# Reading an antibody interface with a DUF695 protein, swap by swap

The target is a DUF695 domain-containing protein: MKLTDRWFTSISEDEKGNIVFVNGRLELDEFRLSGKLKIRIEIRWSYEADEQGLPTESAGKQIEEIELLIRKAMEKDKLAIMTGNYTGGGTKYWVYYARTERVFGERLNEVLAPYETLPLEIECEVDTDWEEYLDMLSMKDENSI

The starting antibody Fv, numbered sequentially along each chain: VH: QVQLQESGPGLVKPSETLSLTCTVSGFSKFIEYLHWVRQAPGKGLEWLGVIDTNGDTNYNTPFTSRLTISVDTSKNQFSLKLSSVTAADTAVYYCAREQPYPGDHWGQGTLVTVSS VL: EIVLTQSPDFQSVTPKEKVTITCRASQSVGSKLHWYQQKPDQSPKLLIKHATYLASGIPSRFSGSGSGTDFTLTINSLEAEDAATYYCQQFNSYPLTFGQGTKLEIK

Structure prediction before any mutation:
Amino acid sequence: MKLTDRWFTSISEDEKGNIVFVNGRLELDEFRLSGKLKIRIEIRWSYEADEQGLPTESAGKQIEEIELLIRKAMEKDKLAIMTGNYTGGGTKYWVYYARTERVFGERLNEVLAPYETLPLEIECEVDTDWEEYLDMLSMKDENSI
Amino acid sequence: QVQLQESGPGLVKPSETLSLTCTVSGFSKFIEYLHWVRQAPGKGLEWLGVIDTNGDTNYNTPFTSRLTISVDTSKNQFSLKLSSVTAADTAVYYCAREQPYPGDHWGQGTLVTVSS
Amino acid sequence: EIVLTQSPDFQSVTPKEKVTITCRASQSVGSKLHWYQQKPDQSPKLLIKHATYLASGIPSRFSGSGSGTDFTLTINSLEAEDAATYYCQQFNSYPLTFGQGTKLEIK
């Protein structure tokens, strides 16, 4: 299966009216239909926000650095792939679909071992048909920028 | 805030079954792993086995015939049963929680003495 | 099963000295090795994660090195509170295994 680096960006709002930037990954049908990546993993980072609910410059730089480290580590052998991310309202979300939660957790701890414990919250659920990803994709043509 | 608490009888008679419970505060819908480790007085650490919140287990080879680890997610409880105990099973028993991030957290341990 | 052999089993050490403890695995564990400190009547406490990284809140006098089969825990300038038993533990494969332990005493 070939993993491409094609994305769309959309704008949404949370329940409080804060702007939320949505980045969704494209061309993932082979991965979705393979049935191999059944575990949806959501990593939430509560960052220092400006008045609009977006990251401060320093928070944004740190989030981007960590995002790249995690993504490279997970995608090198397709243990997991990032399918989307959300930024707004004081929170960054990264969404992965993974083969196993256990090996994902082991690799995450290995990647982040050089760092002090980051303010991450992690949730996992089985989503064999990628329903959450498909819901996110529905935003592509409605609020694209 | 994660708390792990081992509980159970401190004294068990030879040939009977050792039974312990580990209560974990704050179970989520995650798959989490709970390990049991023991330490005989004056000895090193010995891994007994692991269970996830779906009930899937892996036991250390010497214990496969005597050890049962189980989970009741409605009660946030994990259980250990070790049958046919002898004095060699006298130890401090620990539970340890494995999470995706930031990692492992250990309980305080509970001493179980096997004596007539 | 991966056997971890620590050396030495026991060492009596003067404060401020450098201490080196080794752990040898019977087969490669990559960097999937932790170091624990255990004081009497306490649970093990994580010192070094993934062979080389300090766990949160651990003093910088502790360090870890190695990969594959040969690992070292180093304490630069030993403090009195470092009197404890030290264990290596591999998490590369089940069953998870610990070294037999290294007991450090302070003179």

Every structure and binding effect here is computed, not measured.

## The heavy loops and light Tyr53

Here's my read on heavy Phe30→Tyr + Glu98→Asp + Pro100→Ser: a predicted loss in affinity. In the starting design, heavy Phe30 lies against the target strand from Ile122 to Cys124. Heavy Glu98 sits near the like-charged target Glu106, while heavy Pro100 touches target Glu101 and hydrogen-bonds through its backbone to target Asn109. The variant has no reliable pose, and no single swap can take the blame.

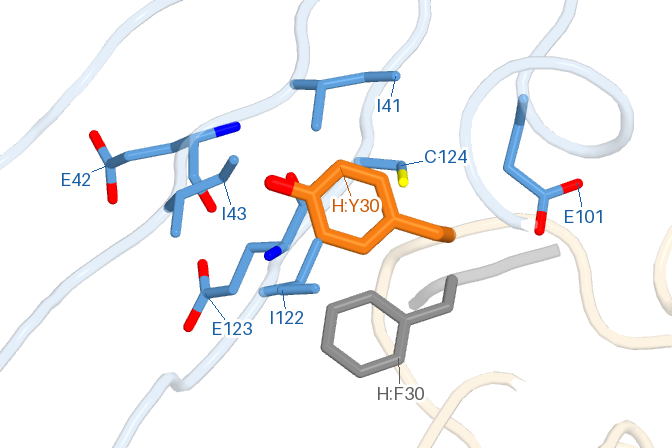
Heavy Phe30→Tyr overlaid on the earlier pose, with the old side chain gray, the new one orange, and target residues including Ile122 and Cys124 blue. The close-ups each come from a single predicted structure, whose polar contacts are dashed; the text follows the consensus of the predictions, so the two can differ.

Light Tyr53→Arg is worth a look, because it is predicted to impair binding. The CDR-L2 tyrosine rests on target Ala113 and Pro114. The arginine variant cannot be placed confidently, but a flexible, charged side chain plausibly suits this nonpolar patch less well.

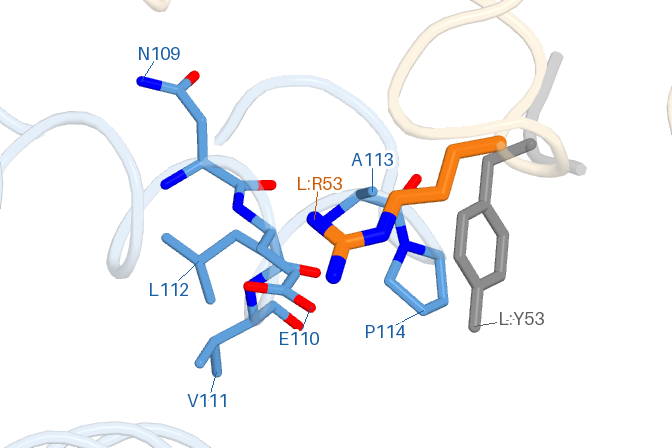
Light Tyr53→Arg on the earlier pose, beside target Ala113 and Pro114.

Heavy Ile31→Pro against this target: a predicted impairment. The isoleucine leans on target Glu101, and the variant's contacts are uncertain. Proline restricts the backbone and removes its amide hydrogen, which may distort CDR-H1.

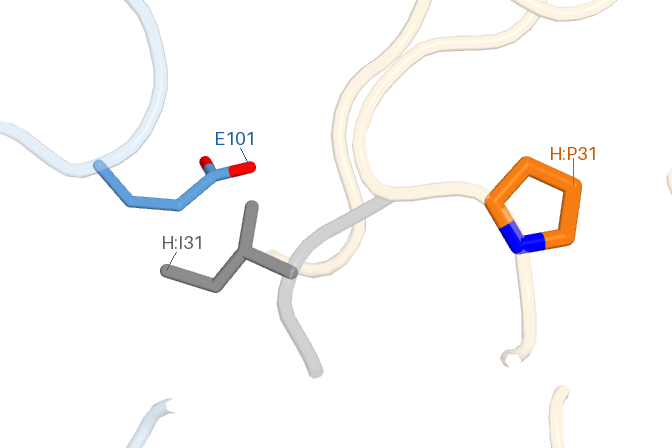
Heavy Ile31→Pro on the earlier pose, beside target Glu101.

Modelled binding deteriorates after heavy Pro100→Tyr. The compact proline fits against target Glu101 and Asn109, whereas the tyrosine variant finds no convincing pose. A large ring may need more room than this site offers.

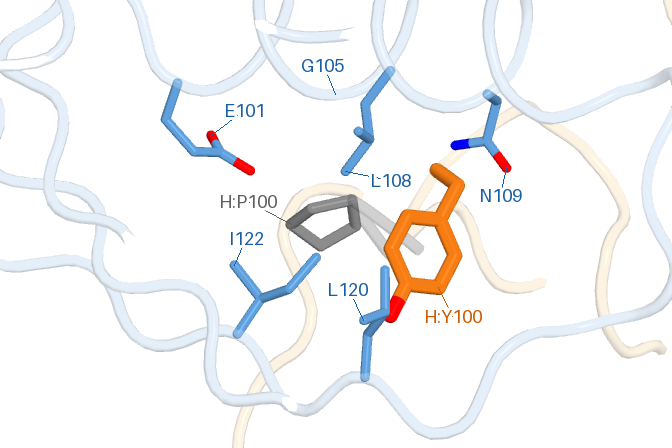
Heavy Pro100→Tyr on the earlier pose, near target Gly105 and Asn109.

Heavy Tyr33→Glu + heavy Pro102→Gln + light Tyr53→Ser is predicted to be a setback. Beforehand, heavy Tyr33 lies against target Arg102, heavy Pro102 grazes target Asn109 and Thr117, and light Tyr53 covers target Ala113 and Pro114. Losing two aromatic surfaces could be costly, but this round gives no dependable structure and isolates none of the swaps.

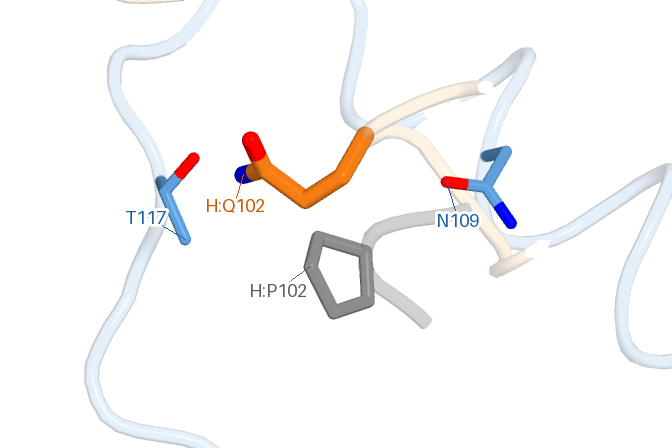
Heavy Pro102→Gln on the earlier pose, near target Asn109 and Thr117.

## Along CDR-H3

As long as heavy Tyr101→Asp is included, the binder is expected to underperform the current lead, still the starting design. The tyrosine nestles among target Leu108, Leu112, Thr117, Leu120 and Ile122, and hydrogen-bonds to the backbone of target Leu118. Aspartate's placement is unresolved, but it would bring a charge and much less surface to a greasy pocket.

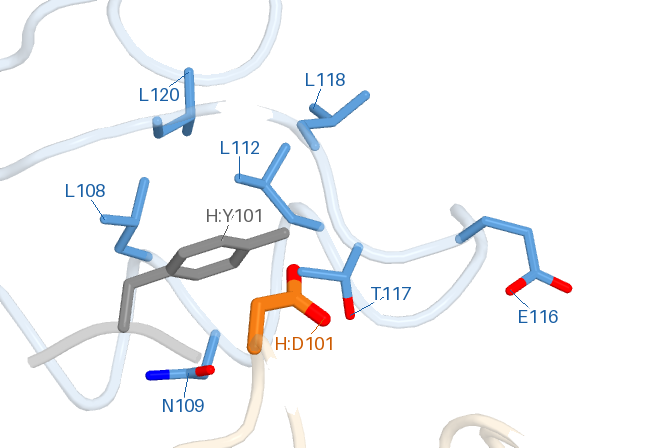
Heavy Tyr101→Asp on the earlier pose, among target Leu112, Leu118 and Leu120.

My read on heavy Asp104→Thr: a large gain in predicted affinity. Neither residue keeps a steady contact with the target. Elsewhere, heavy Phe30 gains contacts with target Ile41 and Phe104, while light His50 loses its contact with target Asn109. The effect may be indirect, perhaps through loop shape, since local contacts do not explain it. This variant becomes the current lead.

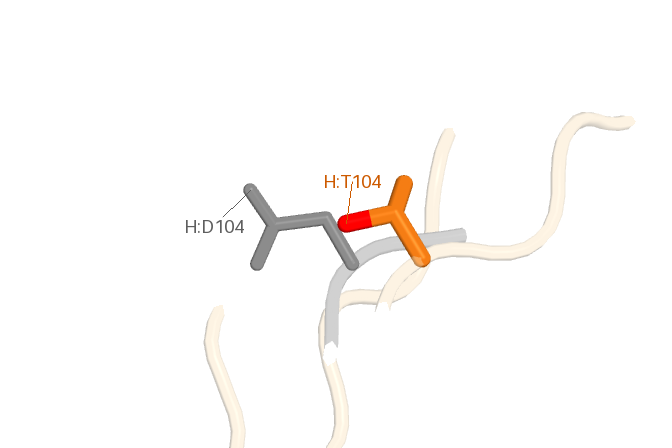
Heavy Asp104→Thr, with no target residue near enough to draw.

Heavy Pro102→Ile deserves a look, because it sharply impairs computed binding. In the current lead, the proline rests against target Thr117; with isoleucine, no trustworthy pose emerges. Proline may help shape CDR-H3, at least with its present neighbors.

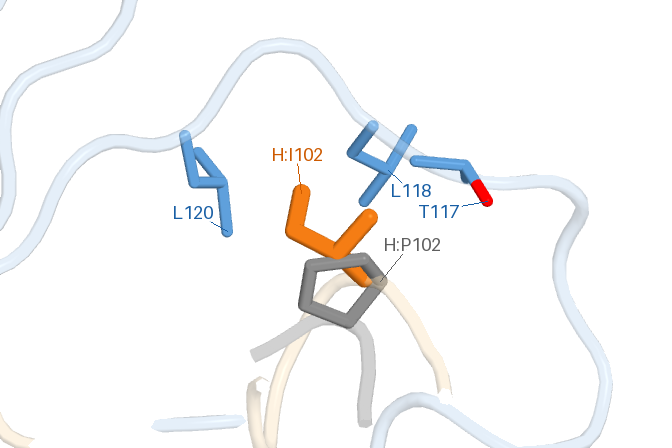
Heavy Pro102→Ile near target Thr117, Leu118 and Leu120.

## CDR-L2 and the heavy loops

Light Tyr53→Trp against this target: a large predicted impairment. Tyrosine's fit on target Ala113 and Pro114 gives way to an uncertain pose. An aromatic side chain alone is apparently not enough, and the larger indole may be the wrong shape.

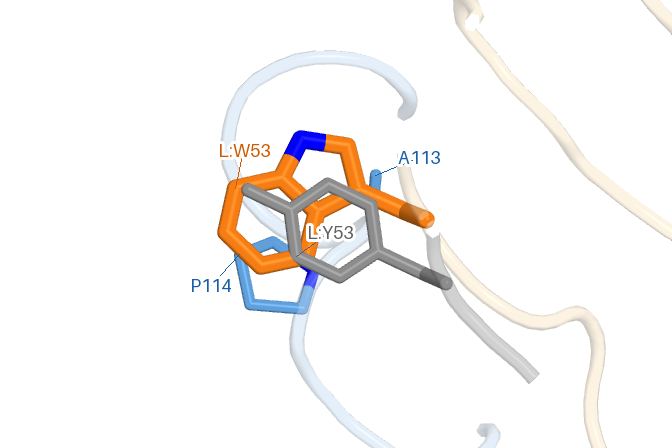
Light Tyr53→Trp beside target Ala113 and Pro114.

Predicted binding deteriorates steeply after heavy Pro100→Gln + light Lys49→Trp + light His50→Glu. In the current lead, the heavy Pro100 backbone hydrogen-bonds to target Asn109. Light Lys49 touches target Ala113 and bonds to the backbone of target Tyr115, while light His50 meets target Glu110 and Ala113. The new contacts are unclear. Glutamate could repel target Glu110, though any of the swaps might be responsible.

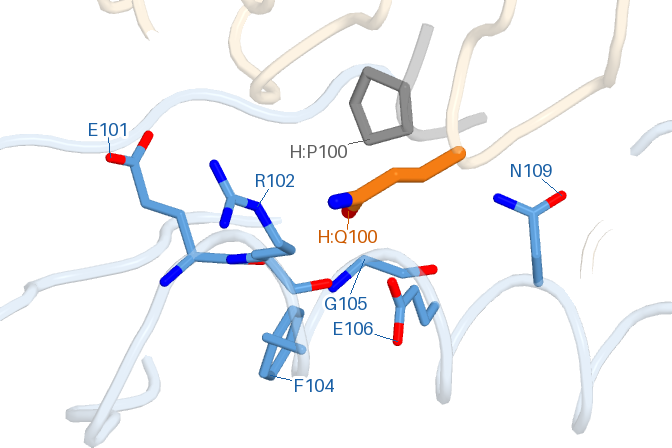
Heavy Pro100→Gln on the earlier pose, near target Gly105 and Asn109.

Heavy Pro100→Ala is predicted to be a wash. Alanine keeps the backbone hydrogen bond to target Asn109, which suggests that another small residue can stand in for proline here. The swap is not carried forward.

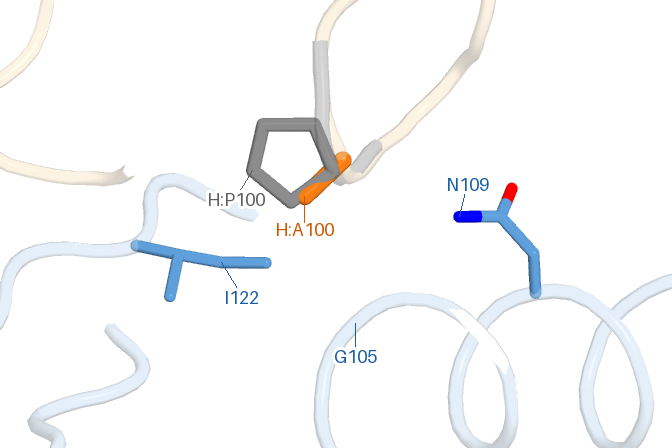
Heavy Pro100→Ala near target Gly105, Asn109 and Ile122.

With heavy Ser28→Gly + Pro100→Thr + Pro102→Ile included, the binder is expected to outbind the current lead. Heavy Thr100 settles against target Gly105, and the backbone bond to target Asn109 now comes from heavy Tyr101. Heavy Ser28 had brushed target Ile122 and Glu123, and heavy Pro102 had touched target Thr117; neither replacement holds a steady contact.

Meanwhile, heavy Lys29 gains packing against target Glu123 and a backbone-to-backbone hydrogen bond with target Cys124. Heavy Phe30 leaves target Phe104, and light Ser56 loses its bonds to target Glu116 and Thr117. All three swaps carry forward, with the credit going to the combination. Heavy Pro102→Ile was very costly alone, so its effect seems to depend on its company.

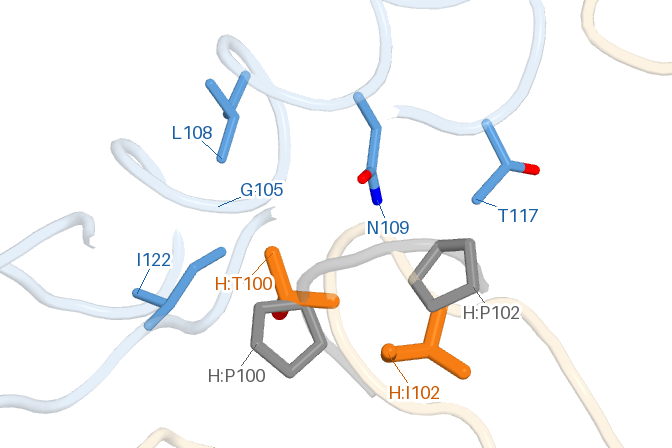
Heavy Pro100→Thr + Pro102→Ile near target Gly105, Asn109 and Thr117.

## The target's Ala113–Pro114 patch

Here's my read on light Tyr53→Met: a large loss in predicted affinity. The tyrosine still covers target Ala113 and Pro114, while the variant has no dependable placement. Methionine is nonpolar, but its flexible chain may be a poor substitute for a flat ring.

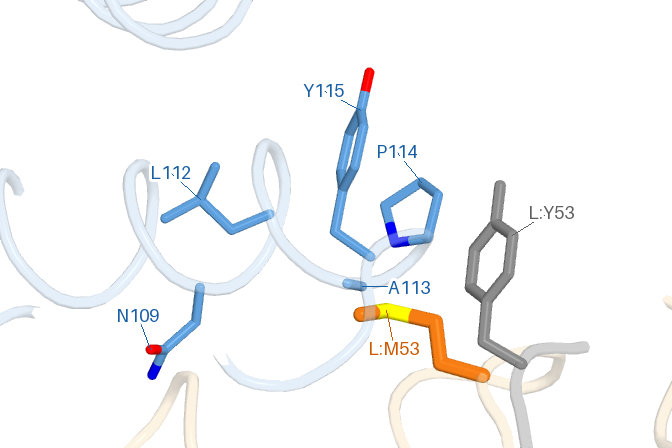
Light Tyr53→Met on the earlier pose, beside target Ala113 and Pro114.

Light Tyr53→Val is worth a look, because it greatly weakens modelled binding. Again the pose is unresolved, and valine may be too short to cover the same patch. Together with arginine, tryptophan and methionine, it points to a preference for tyrosine's particular size and shape.

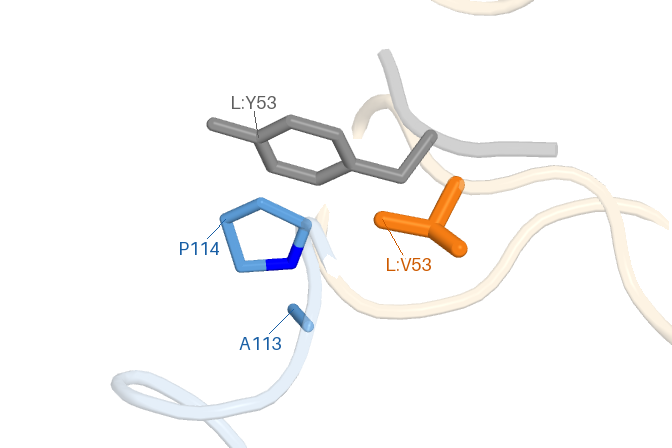
Light Tyr53→Val beside target Ala113 and Pro114.

## The target's leucine pocket

Heavy Tyr101→Phe against this target: a severe predicted impairment. Phenylalanine keeps the backbone bond to target Asn109 and the contact with target Leu120. It loses the hydrogen bond to the target Leu118 backbone, along with packing against target Leu112, Thr117 and Leu118. Only a hydroxyl has been removed, so that group probably anchors the ring in the pocket.

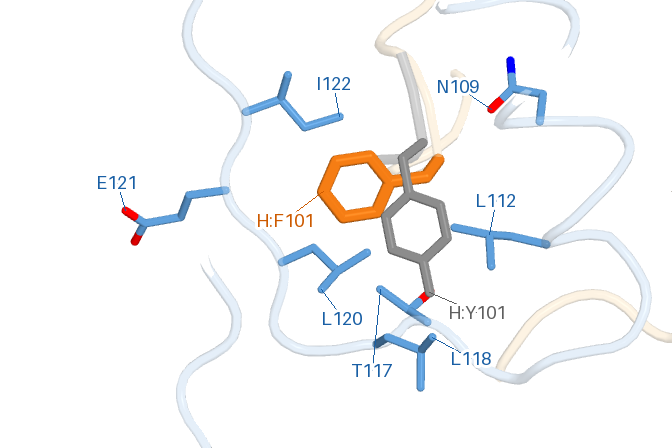
Heavy Tyr101→Phe among target Leu112, Thr117, Leu118 and Leu120.

Computed binding deteriorates sharply after heavy Tyr101→Trp + light Lys49→Met + light Tyr53→Trp. This round replaces the pocket tyrosine, the lysine that touches and hydrogen-bonds to target Ala113, and the ring over target Pro114. No credible pose results. Both tyrosines have been sensitive individually, but the cost here cannot be divided among the swaps.

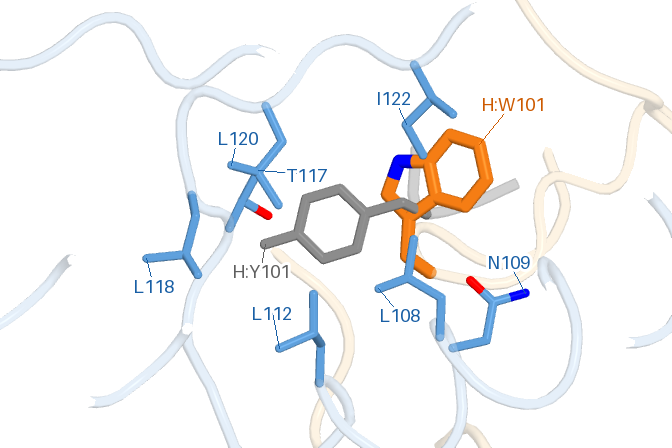
Heavy Tyr101→Trp on the earlier pose, among target Leu112, Leu118 and Leu120.

## CDR-H2 and target Glu101

Heavy Asn54→His is predicted to be an improvement. Asparagine only skims target Glu101, whereas histidine forms a hydrogen bond with it. The slightly longer side chain plausibly brings a donor within reach of the carboxylate. The swap is kept.

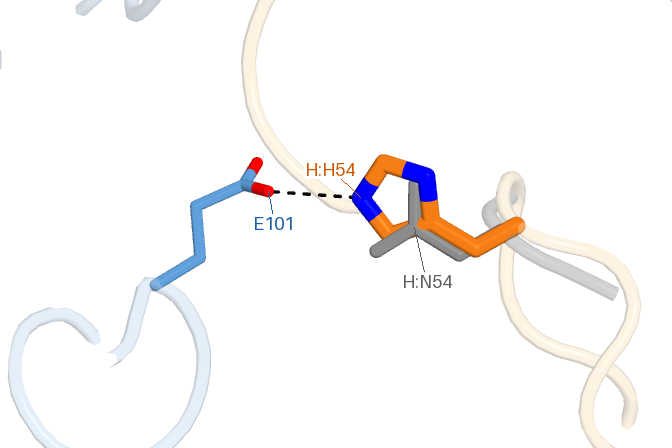
Heavy Asn54→His beside target Glu101.

## What this target wants

The best design carries heavy Ser28→Gly + Asn54→His + Pro100→Thr + Pro102→Ile + Asp104→Thr. It is predicted to bind far better than the starting design, and its interface is modelled with confidence.

Its sequence: VH: QVQLQESGPGLVKPSETLSLTCTVSGFGKFIEYLHWVRQAPGKGLEWLGVIDTHGDTNYNTPFTSRLTISVDTSKNQFSLKLSSVTAADTAVYYCAREQTYIGTHWGQGTLVTVSS VL: EIVLTQSPDFQSVTPKEKVTITCRASQSVGSKLHWYQQKPDQSPKLLIKHATYLASGIPSRFSGSGSGTDFTLTINSLEAEDAATYYCQQFNSYPLTFGQGTKLEIK

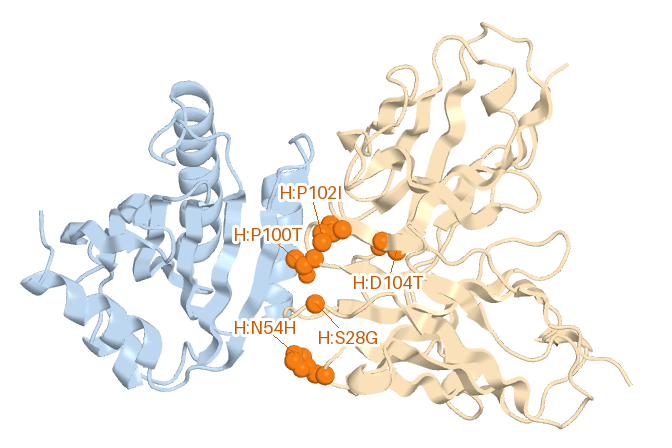
The whole final complex, with the target pale blue, the binder pale orange, and side chains changed from the start as orange spheres.

The predictions favor an interface built around two tyrosines. Heavy Tyr101 supplies a ring for the target's leucine pocket and a hydroxyl for the Leu118 backbone. Light Tyr53 covers target Ala113 and Pro114, with light Lys49 and His50 alongside and light Lys32 forming a salt bridge to target Glu110. Heavy Lys29 and Phe30 hold the target strand around Cys124, and heavy Ile31 and Tyr33 meet target Glu101 and Arg102, though these positions are less thoroughly tested.

Around that core, the predictions favor a small residue at heavy 100, a histidine at heavy 54 that can bond to target Glu101, and threonine over aspartate at heavy 104. Isoleucine at heavy 102 is supported only alongside heavy Gly28 and Thr100. They disfavor a bulky ring at heavy 100, proline at heavy 31, and every replacement tried for heavy Tyr101 or light Tyr53, even aromatic ones.